Side chains at the interface of a minibinder and an FCP1 homology domain

A lysine sits near the start of a helix on our target, offering a charged tip and a long hydrocarbon stem. Around it lie the rest of that helix, a neighbouring strand and some loops. The target is a bacterial FCP1 homology domain-containing protein, and we will follow a ranked series of variants of a 72-residue minibinder against it. However plausible they look, the structures and binding effects were all computed, never measured.

Here is the target: MIKTIAIDLDGVLNTYCGNYNENEIAPPKEGVHEFLAKLAENYKIEIFTVRNTKLTAKWLIDNDLDRYVSNITNVKNPFASAFIDDRAIRFNGDYDETLNEITGFKPYWR

And here is the starting binder: SKKEEIAKILDEMIEIAPEFKEEVEEFRKILESGDLSDKELYKAFDETEFKNPIIPIKFVKKIVEVLEILKQ

At each step, mutations were made in the parent sequence, meaning the best binder so far, and the result was compared with that parent. The starting binder could not be placed on the target with confidence.

The first step was V24->I, in the binder's second helix, where the valine had no assignable contacts. For binding to the target, the mutation was predicted to be neutral. The placement stayed uncertain with the slightly larger side chain, and the valine was kept.

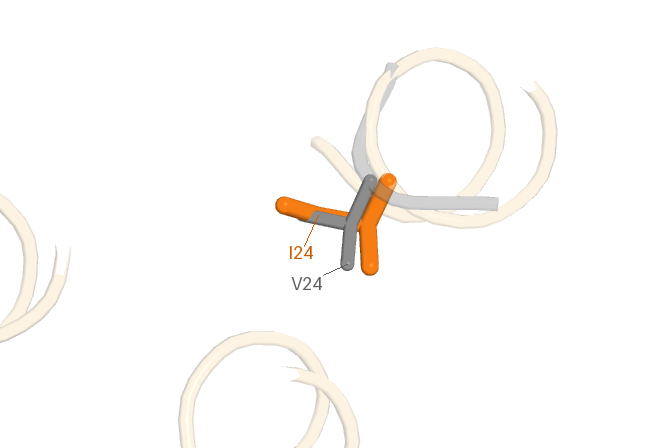
V24->I, with the old side chain gray and the new one orange; target residues, blue in these close-ups, are here too distant to be drawn. Only one of the repeated predictions is pictured each time, with dashes for its possible hydrogen bonds; some don't hold up in repeat predictions, and the text doesn't count them.

Next came K61->Y, in the binder's fourth helix, again with no known partner for the old residue. Introducing it was predicted to lower binding. An aromatic ring had replaced a flexible, charged side chain, but there was no reliable complex to explain the cost.

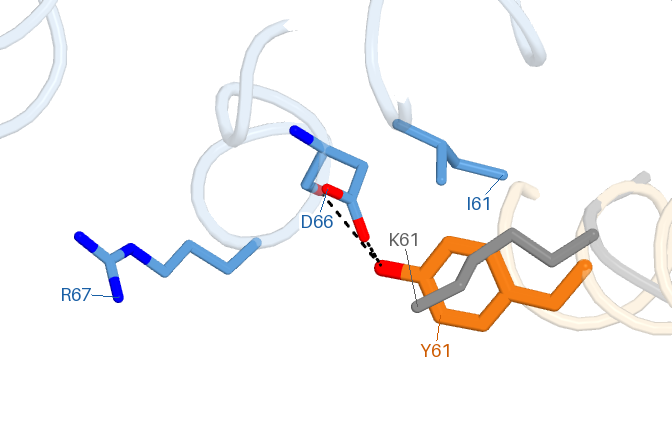
K61->Y beside target I61, D66 and R67.

P53->I changed a binder loop proline whose contacts were likewise unknown. In the models it appeared detrimental to binding. The variant had no settled position either, though proline restricts the backbone and may have helped shape the loop.

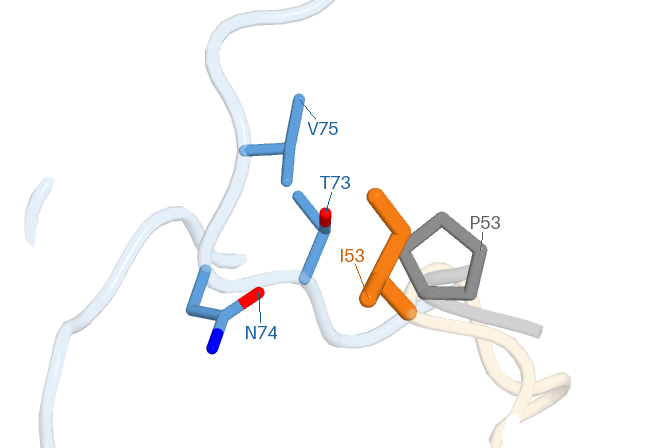
P53->I beside target T73, N74 and V75.

V60->F/V64->S replaced two valines of the binder's fourth helix, neither with assignable contacts. For predicted binding, the pair was detrimental. No dependable placement emerged, and the effect of added bulk could not be separated from that of added polarity.

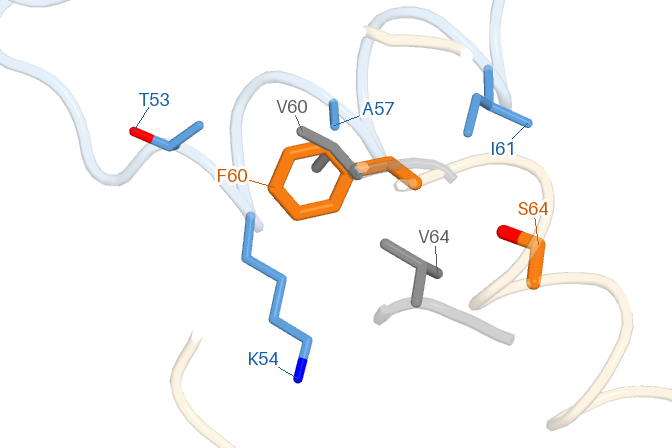
V60->F/V64->S with target T53, K54, A57 and I61.

I57->S put a small polar residue into the same helix, in place of an isoleucine with undetermined partners. Introducing it lowered predicted binding. The complex remained uncertain, so contacts offered no explanation.

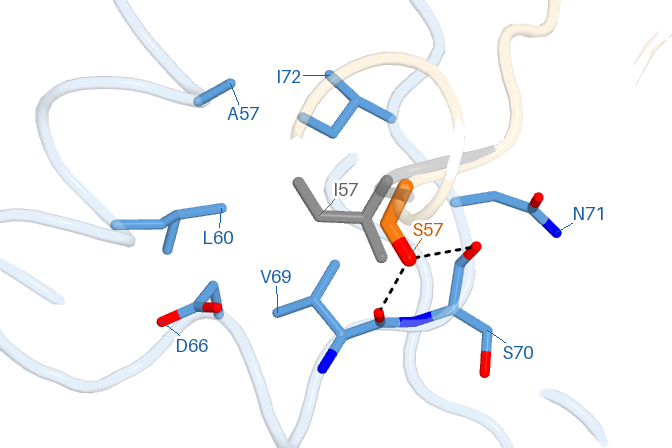
I57->S near target D66, V69, S70 and I72.

Still on the starting sequence, with no contacts to go by, D46->Y/I54->T changed the binder's third helix and its strand. The pair appeared strongly beneficial to modelled binding, and this variant became the parent sequence. The binder now had a defined position. Its Y46 hydrogen-bonded to target N52 and, through its backbone, to target K54, the lysine we began with. Binder T54 rested against target N71 and T73 and hydrogen-bonded to T73. Threonine suits strands and polar neighbours, so both mutations plausibly helped, but neither could take the credit alone.

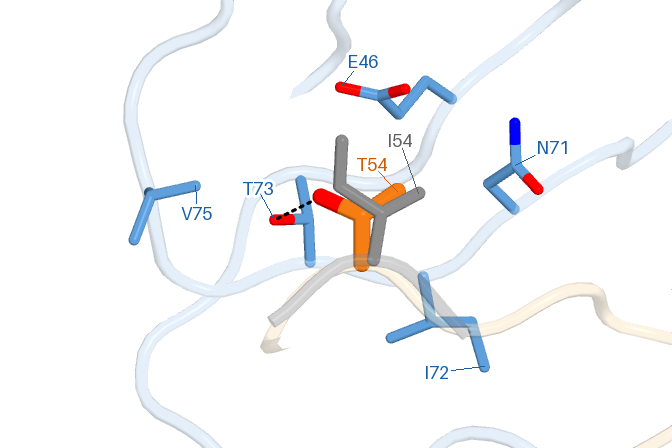
I54->T with target N71, I72 and T73.

V64->M lengthened a fourth-helix side chain that lay against target I61. For binding to the target, it was computed to be detrimental. The methionine met target K58 instead, while binder T48 lost its backbone hydrogen bond to target K54 and binder V60 left target T53. The compact valine probably let the helices sit together better.

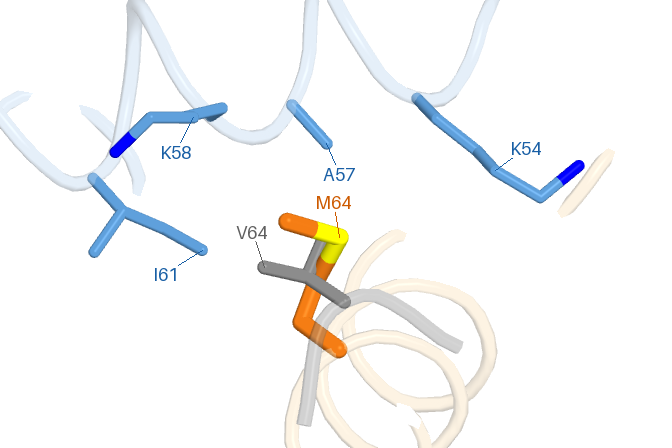
V64->M facing target K54, A57, K58 and I61.

P56->Q replaced a proline in the binder's strand that only grazed target S70 and N71. Introducing it was predicted to lower binding sharply. The binder could no longer be placed reliably. Since the proline touched so little, its likely contribution was to hold the backbone in shape.

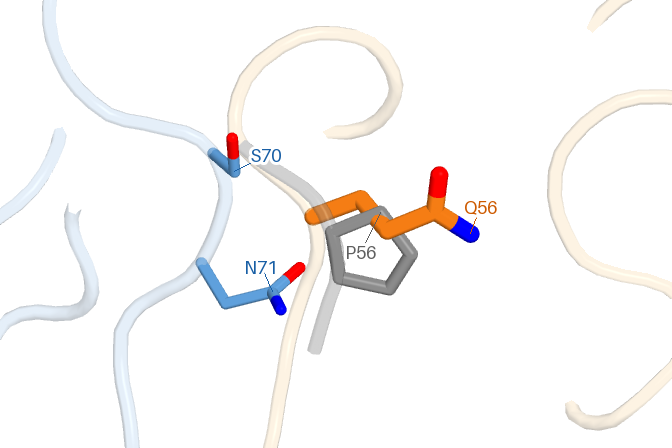
P56->Q beside target S70 and N71.

Next door, I57->H changed an isoleucine that nestled against target V69, S70 and I72 and shared a main-chain hydrogen bond with S70. It appeared highly detrimental to predicted binding. The defined placement was lost, perhaps because a flat, polar ring fitted poorly against the target's valine and isoleucine.

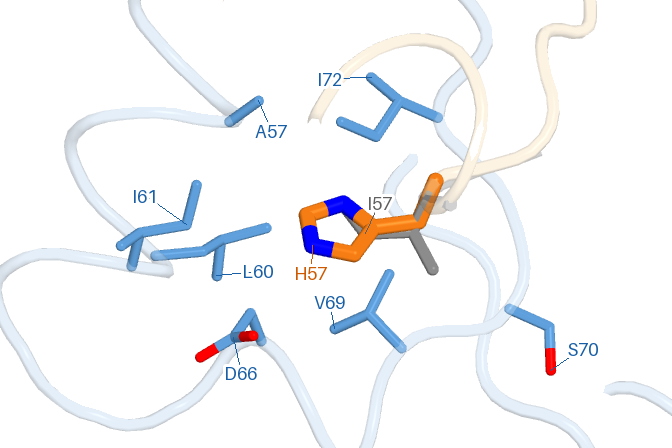
I57->H among target L60, V69, S70 and I72.

I63->L moved the branch point of a fourth-helix side chain that leaned on target K54. For predicted binding, the mutation was highly beneficial, and it joined the parent sequence. Leucine touched the same lysine, and the gains came elsewhere. Binder Y46 added a backbone hydrogen bond to target N52 and contact with target L55, and the backbone of binder P53 bonded to target T73. Leucine, which favors helices, may have let the whole binder settle more snugly.

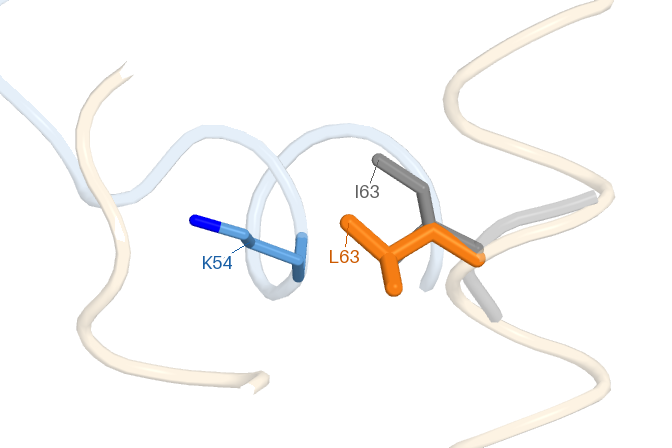
I63->L against target K54.

T48->E altered a binder loop residue whose backbone hydrogen-bonded to target K54. Introducing it was expected to leave binding essentially intact. Glutamate made the same bond, which needs no particular side chain, and formed no salt bridge with the lysine. The parent kept its threonine.

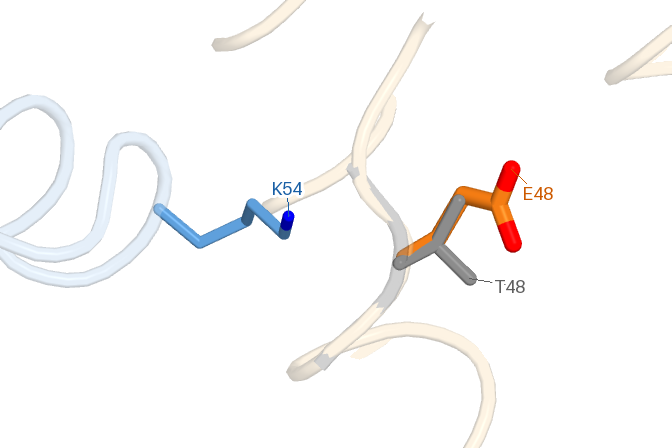
T48->E next to target K54.

E47->S/E68->W removed two binder glutamates: E47, in the third helix, brushed target K54, while E68, in the fourth, formed a salt bridge with target K58. Together they appeared very detrimental in the binding prediction. Serine still brushed the lysine, but tryptophan found no steady partner. Binder Y46 lost its backbone bond to target N52 and its contact with L55, and binder V60 parted from target K54. Losing the salt bridge was a plausible cause, though neither mutation was tested alone.

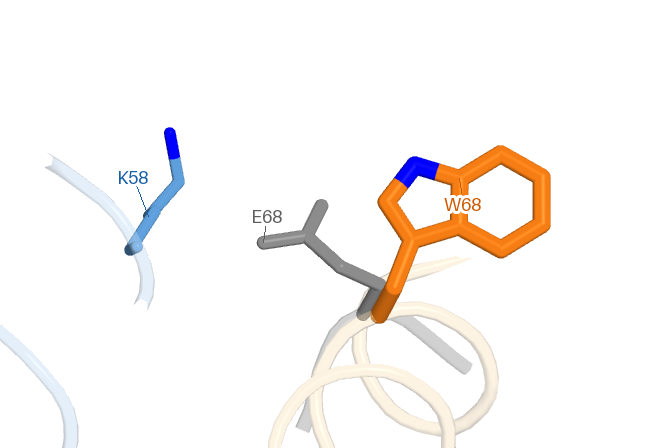
E68->W next to target K58.

E47->R/P56->I changed two lightly touching binder residues, the first near target K54 and the second near target S70 and N71. For binding, the combination was predicted to be severely detrimental. No trustworthy placement remained. That echoed the earlier loss of this proline, although an arginine near the target's lysine could also have contributed.

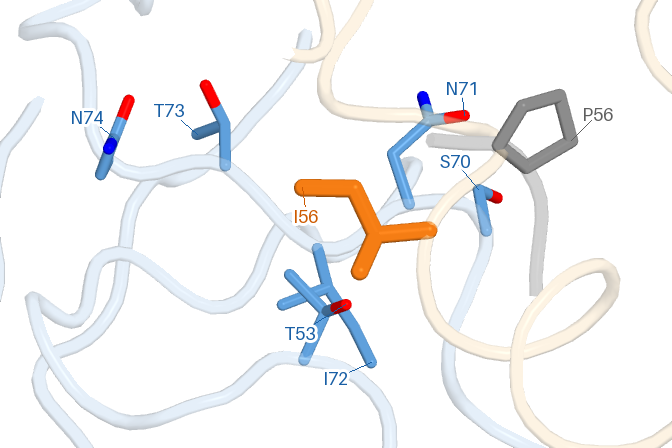
P56->I, with the variant laid onto the parent's pose, near target S70, N71 and I72.

P53->S returned to the binder's loop proline, which now touched target V75 and bonded through its backbone to target T73. Introducing it lowered computed binding. Serine kept the bond but lost V75, which the binder's own N52 picked up. Binder E49 gained a hydrogen bond to target N52 and a salt bridge to target K54, yet binder V60, K61 and V64 lost their packing against target K54, D66 and K58, respectively. A looser loop may have shifted the binder at the fourth helix's expense.

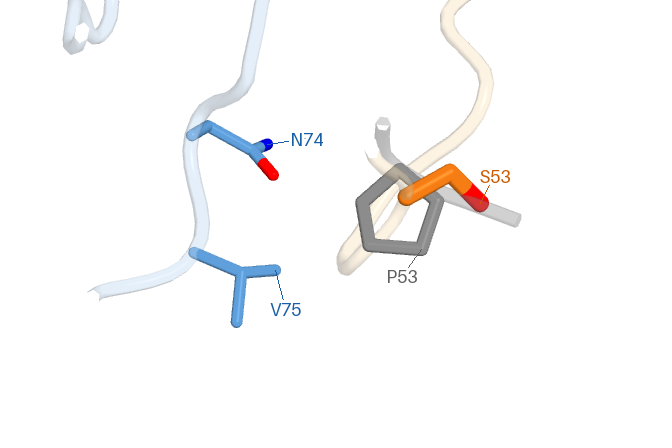
P53->S beside target N74 and V75.

I57->S was then tried in the current parent, where the isoleucine lay against target V69, S70 and I72. It appeared strongly detrimental to modelled binding. Serine kept V69 and S70, including the main-chain bond, and added a hydrogen bond to the backbone of V69, but it no longer reached I72. Binder Y46 traded its backbone bond to target N52 for a side-chain one and left target L55, while binder P53 lost its bond to target T73. New hydrogen bonds apparently could not replace hydrophobic bulk.

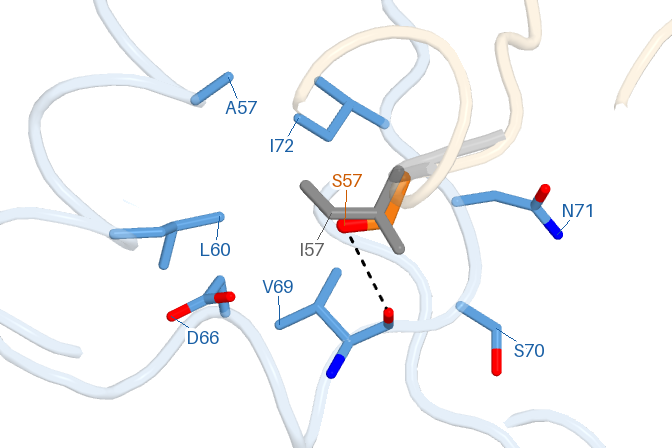
I57->S among target A57, V69, S70 and I72.

I55->L/P56->V changed adjacent residues of the binder's strand. I55 touched target T53 and paired its backbone with target I72, while P56 skimmed target S70 and N71. For predicted binding, the pair was very detrimental. The complex became uncertain, as with every variant lacking this proline, so the leucine's own effect remained unknown.

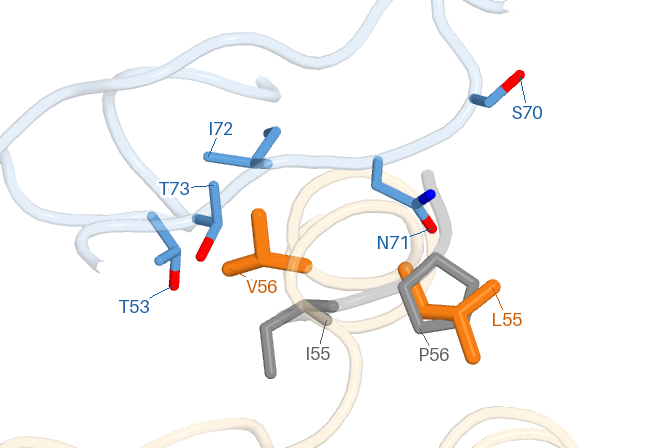
I55->L/P56->V, laid onto the parent's pose, near target T53, S70, N71 and I72.

Y46->Q replaced the binder tyrosine that lay across target N52, K54 and L55 and made backbone hydrogen bonds to N52 and K54. Introducing it was predicted to lower binding greatly. Glutamine retained only the backbone bond to K54, and binder V60 and V64 lost touch with target K54 and K58. This single mutation suggested that the broad ring supplied packing that a slender polar side chain could not.

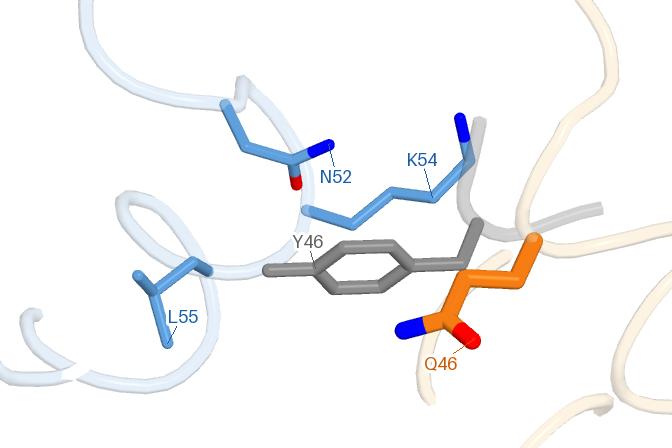
Y46->Q with target N52, K54 and L55.

F45->L trimmed the preceding residue of the third helix, which had only a glancing contact with target K54. It appeared beneficial to predicted binding and was carried into the parent sequence. Leucine touched the lysine just as lightly, while binder I57 gained contact with target D66 and binder V64 lost target K58. The contacts did not clearly explain the gain, which may have come from packing within the binder.

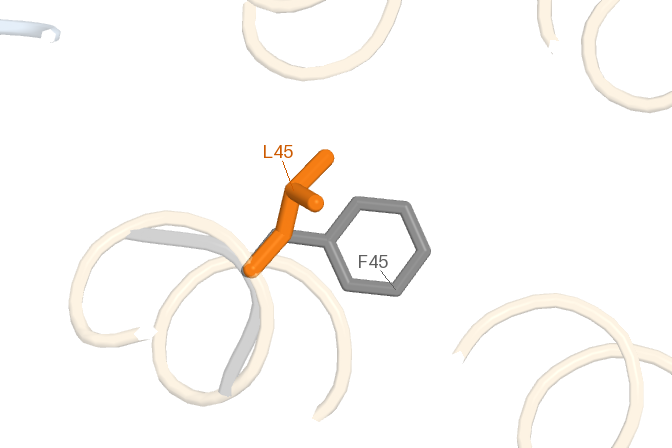
F45->L, with no target residue near enough to be drawn.

K61->M replaced a binder lysine that rested against target I61 and D66 and formed a salt bridge with that aspartate. For binding to the target, it was predicted to be strongly detrimental. Methionine preserved the packing but could not make the salt bridge, and binder I57 lost its contact with target D66. Because the two side chains are similar in size, the missing charge was the likely reason.

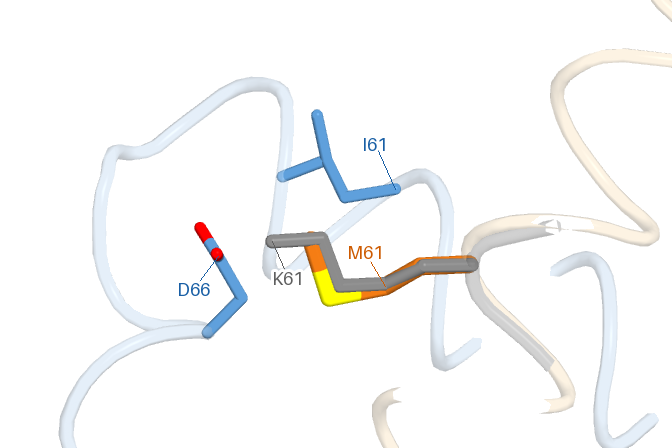
K61->M beside target I61 and D66.

The best design of the series therefore carried F45->L/D46->Y/I54->T/I63->L. It ranked far above the start and had a confidently predicted interface.

Here is its sequence: SKKEEIAKILDEMIEIAPEFKEEVEEFRKILESGDLSDKELYKALYETEFKNPTIPIKFVKKLVEVLEILKQ

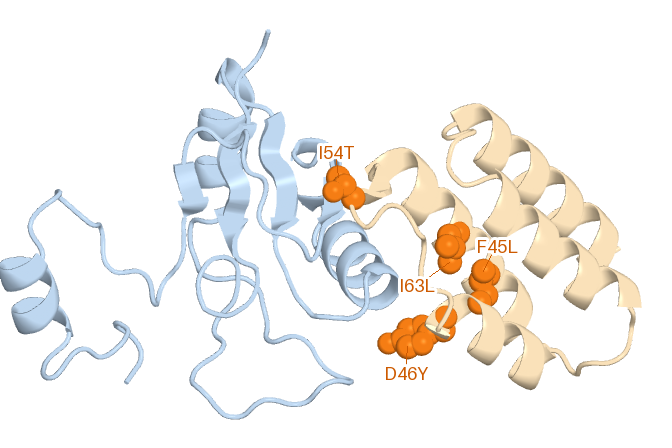
The whole final complex, with the target pale blue, the binder pale orange and the side chains that differ from the start as orange spheres.

So what does this target want from a binder? Along the target's strand and the loop before it, the predictions favored backbone pairing, from binder I55 to target I72 and from binder I57 to target S70. They favored a branched hydrophobic side chain at binder position 57, and prolines at 53 and 56, probably for their shape. Binder T54 added a hydrogen bond to target T73, although its benefit was never isolated.

Along the target's helix, the predictions favored tyrosine at binder position 46, spread over target N52, K54 and L55, and leucine at 63, lying with binder L67 against target K54. Compact valines at binder positions 60 and 64 met target T53, A57 and I61, and a positive charge at binder position 61 paired with target D66. Leucine was preferred to phenylalanine at binder position 45, while position 48, bonding through its backbone, accepted either threonine or glutamate.

The predictions argued against polar replacements at binder positions 46 and 57, a longer side chain at 64, an uncharged one at 61, and the removal of either interface proline, even one that hardly touched the target.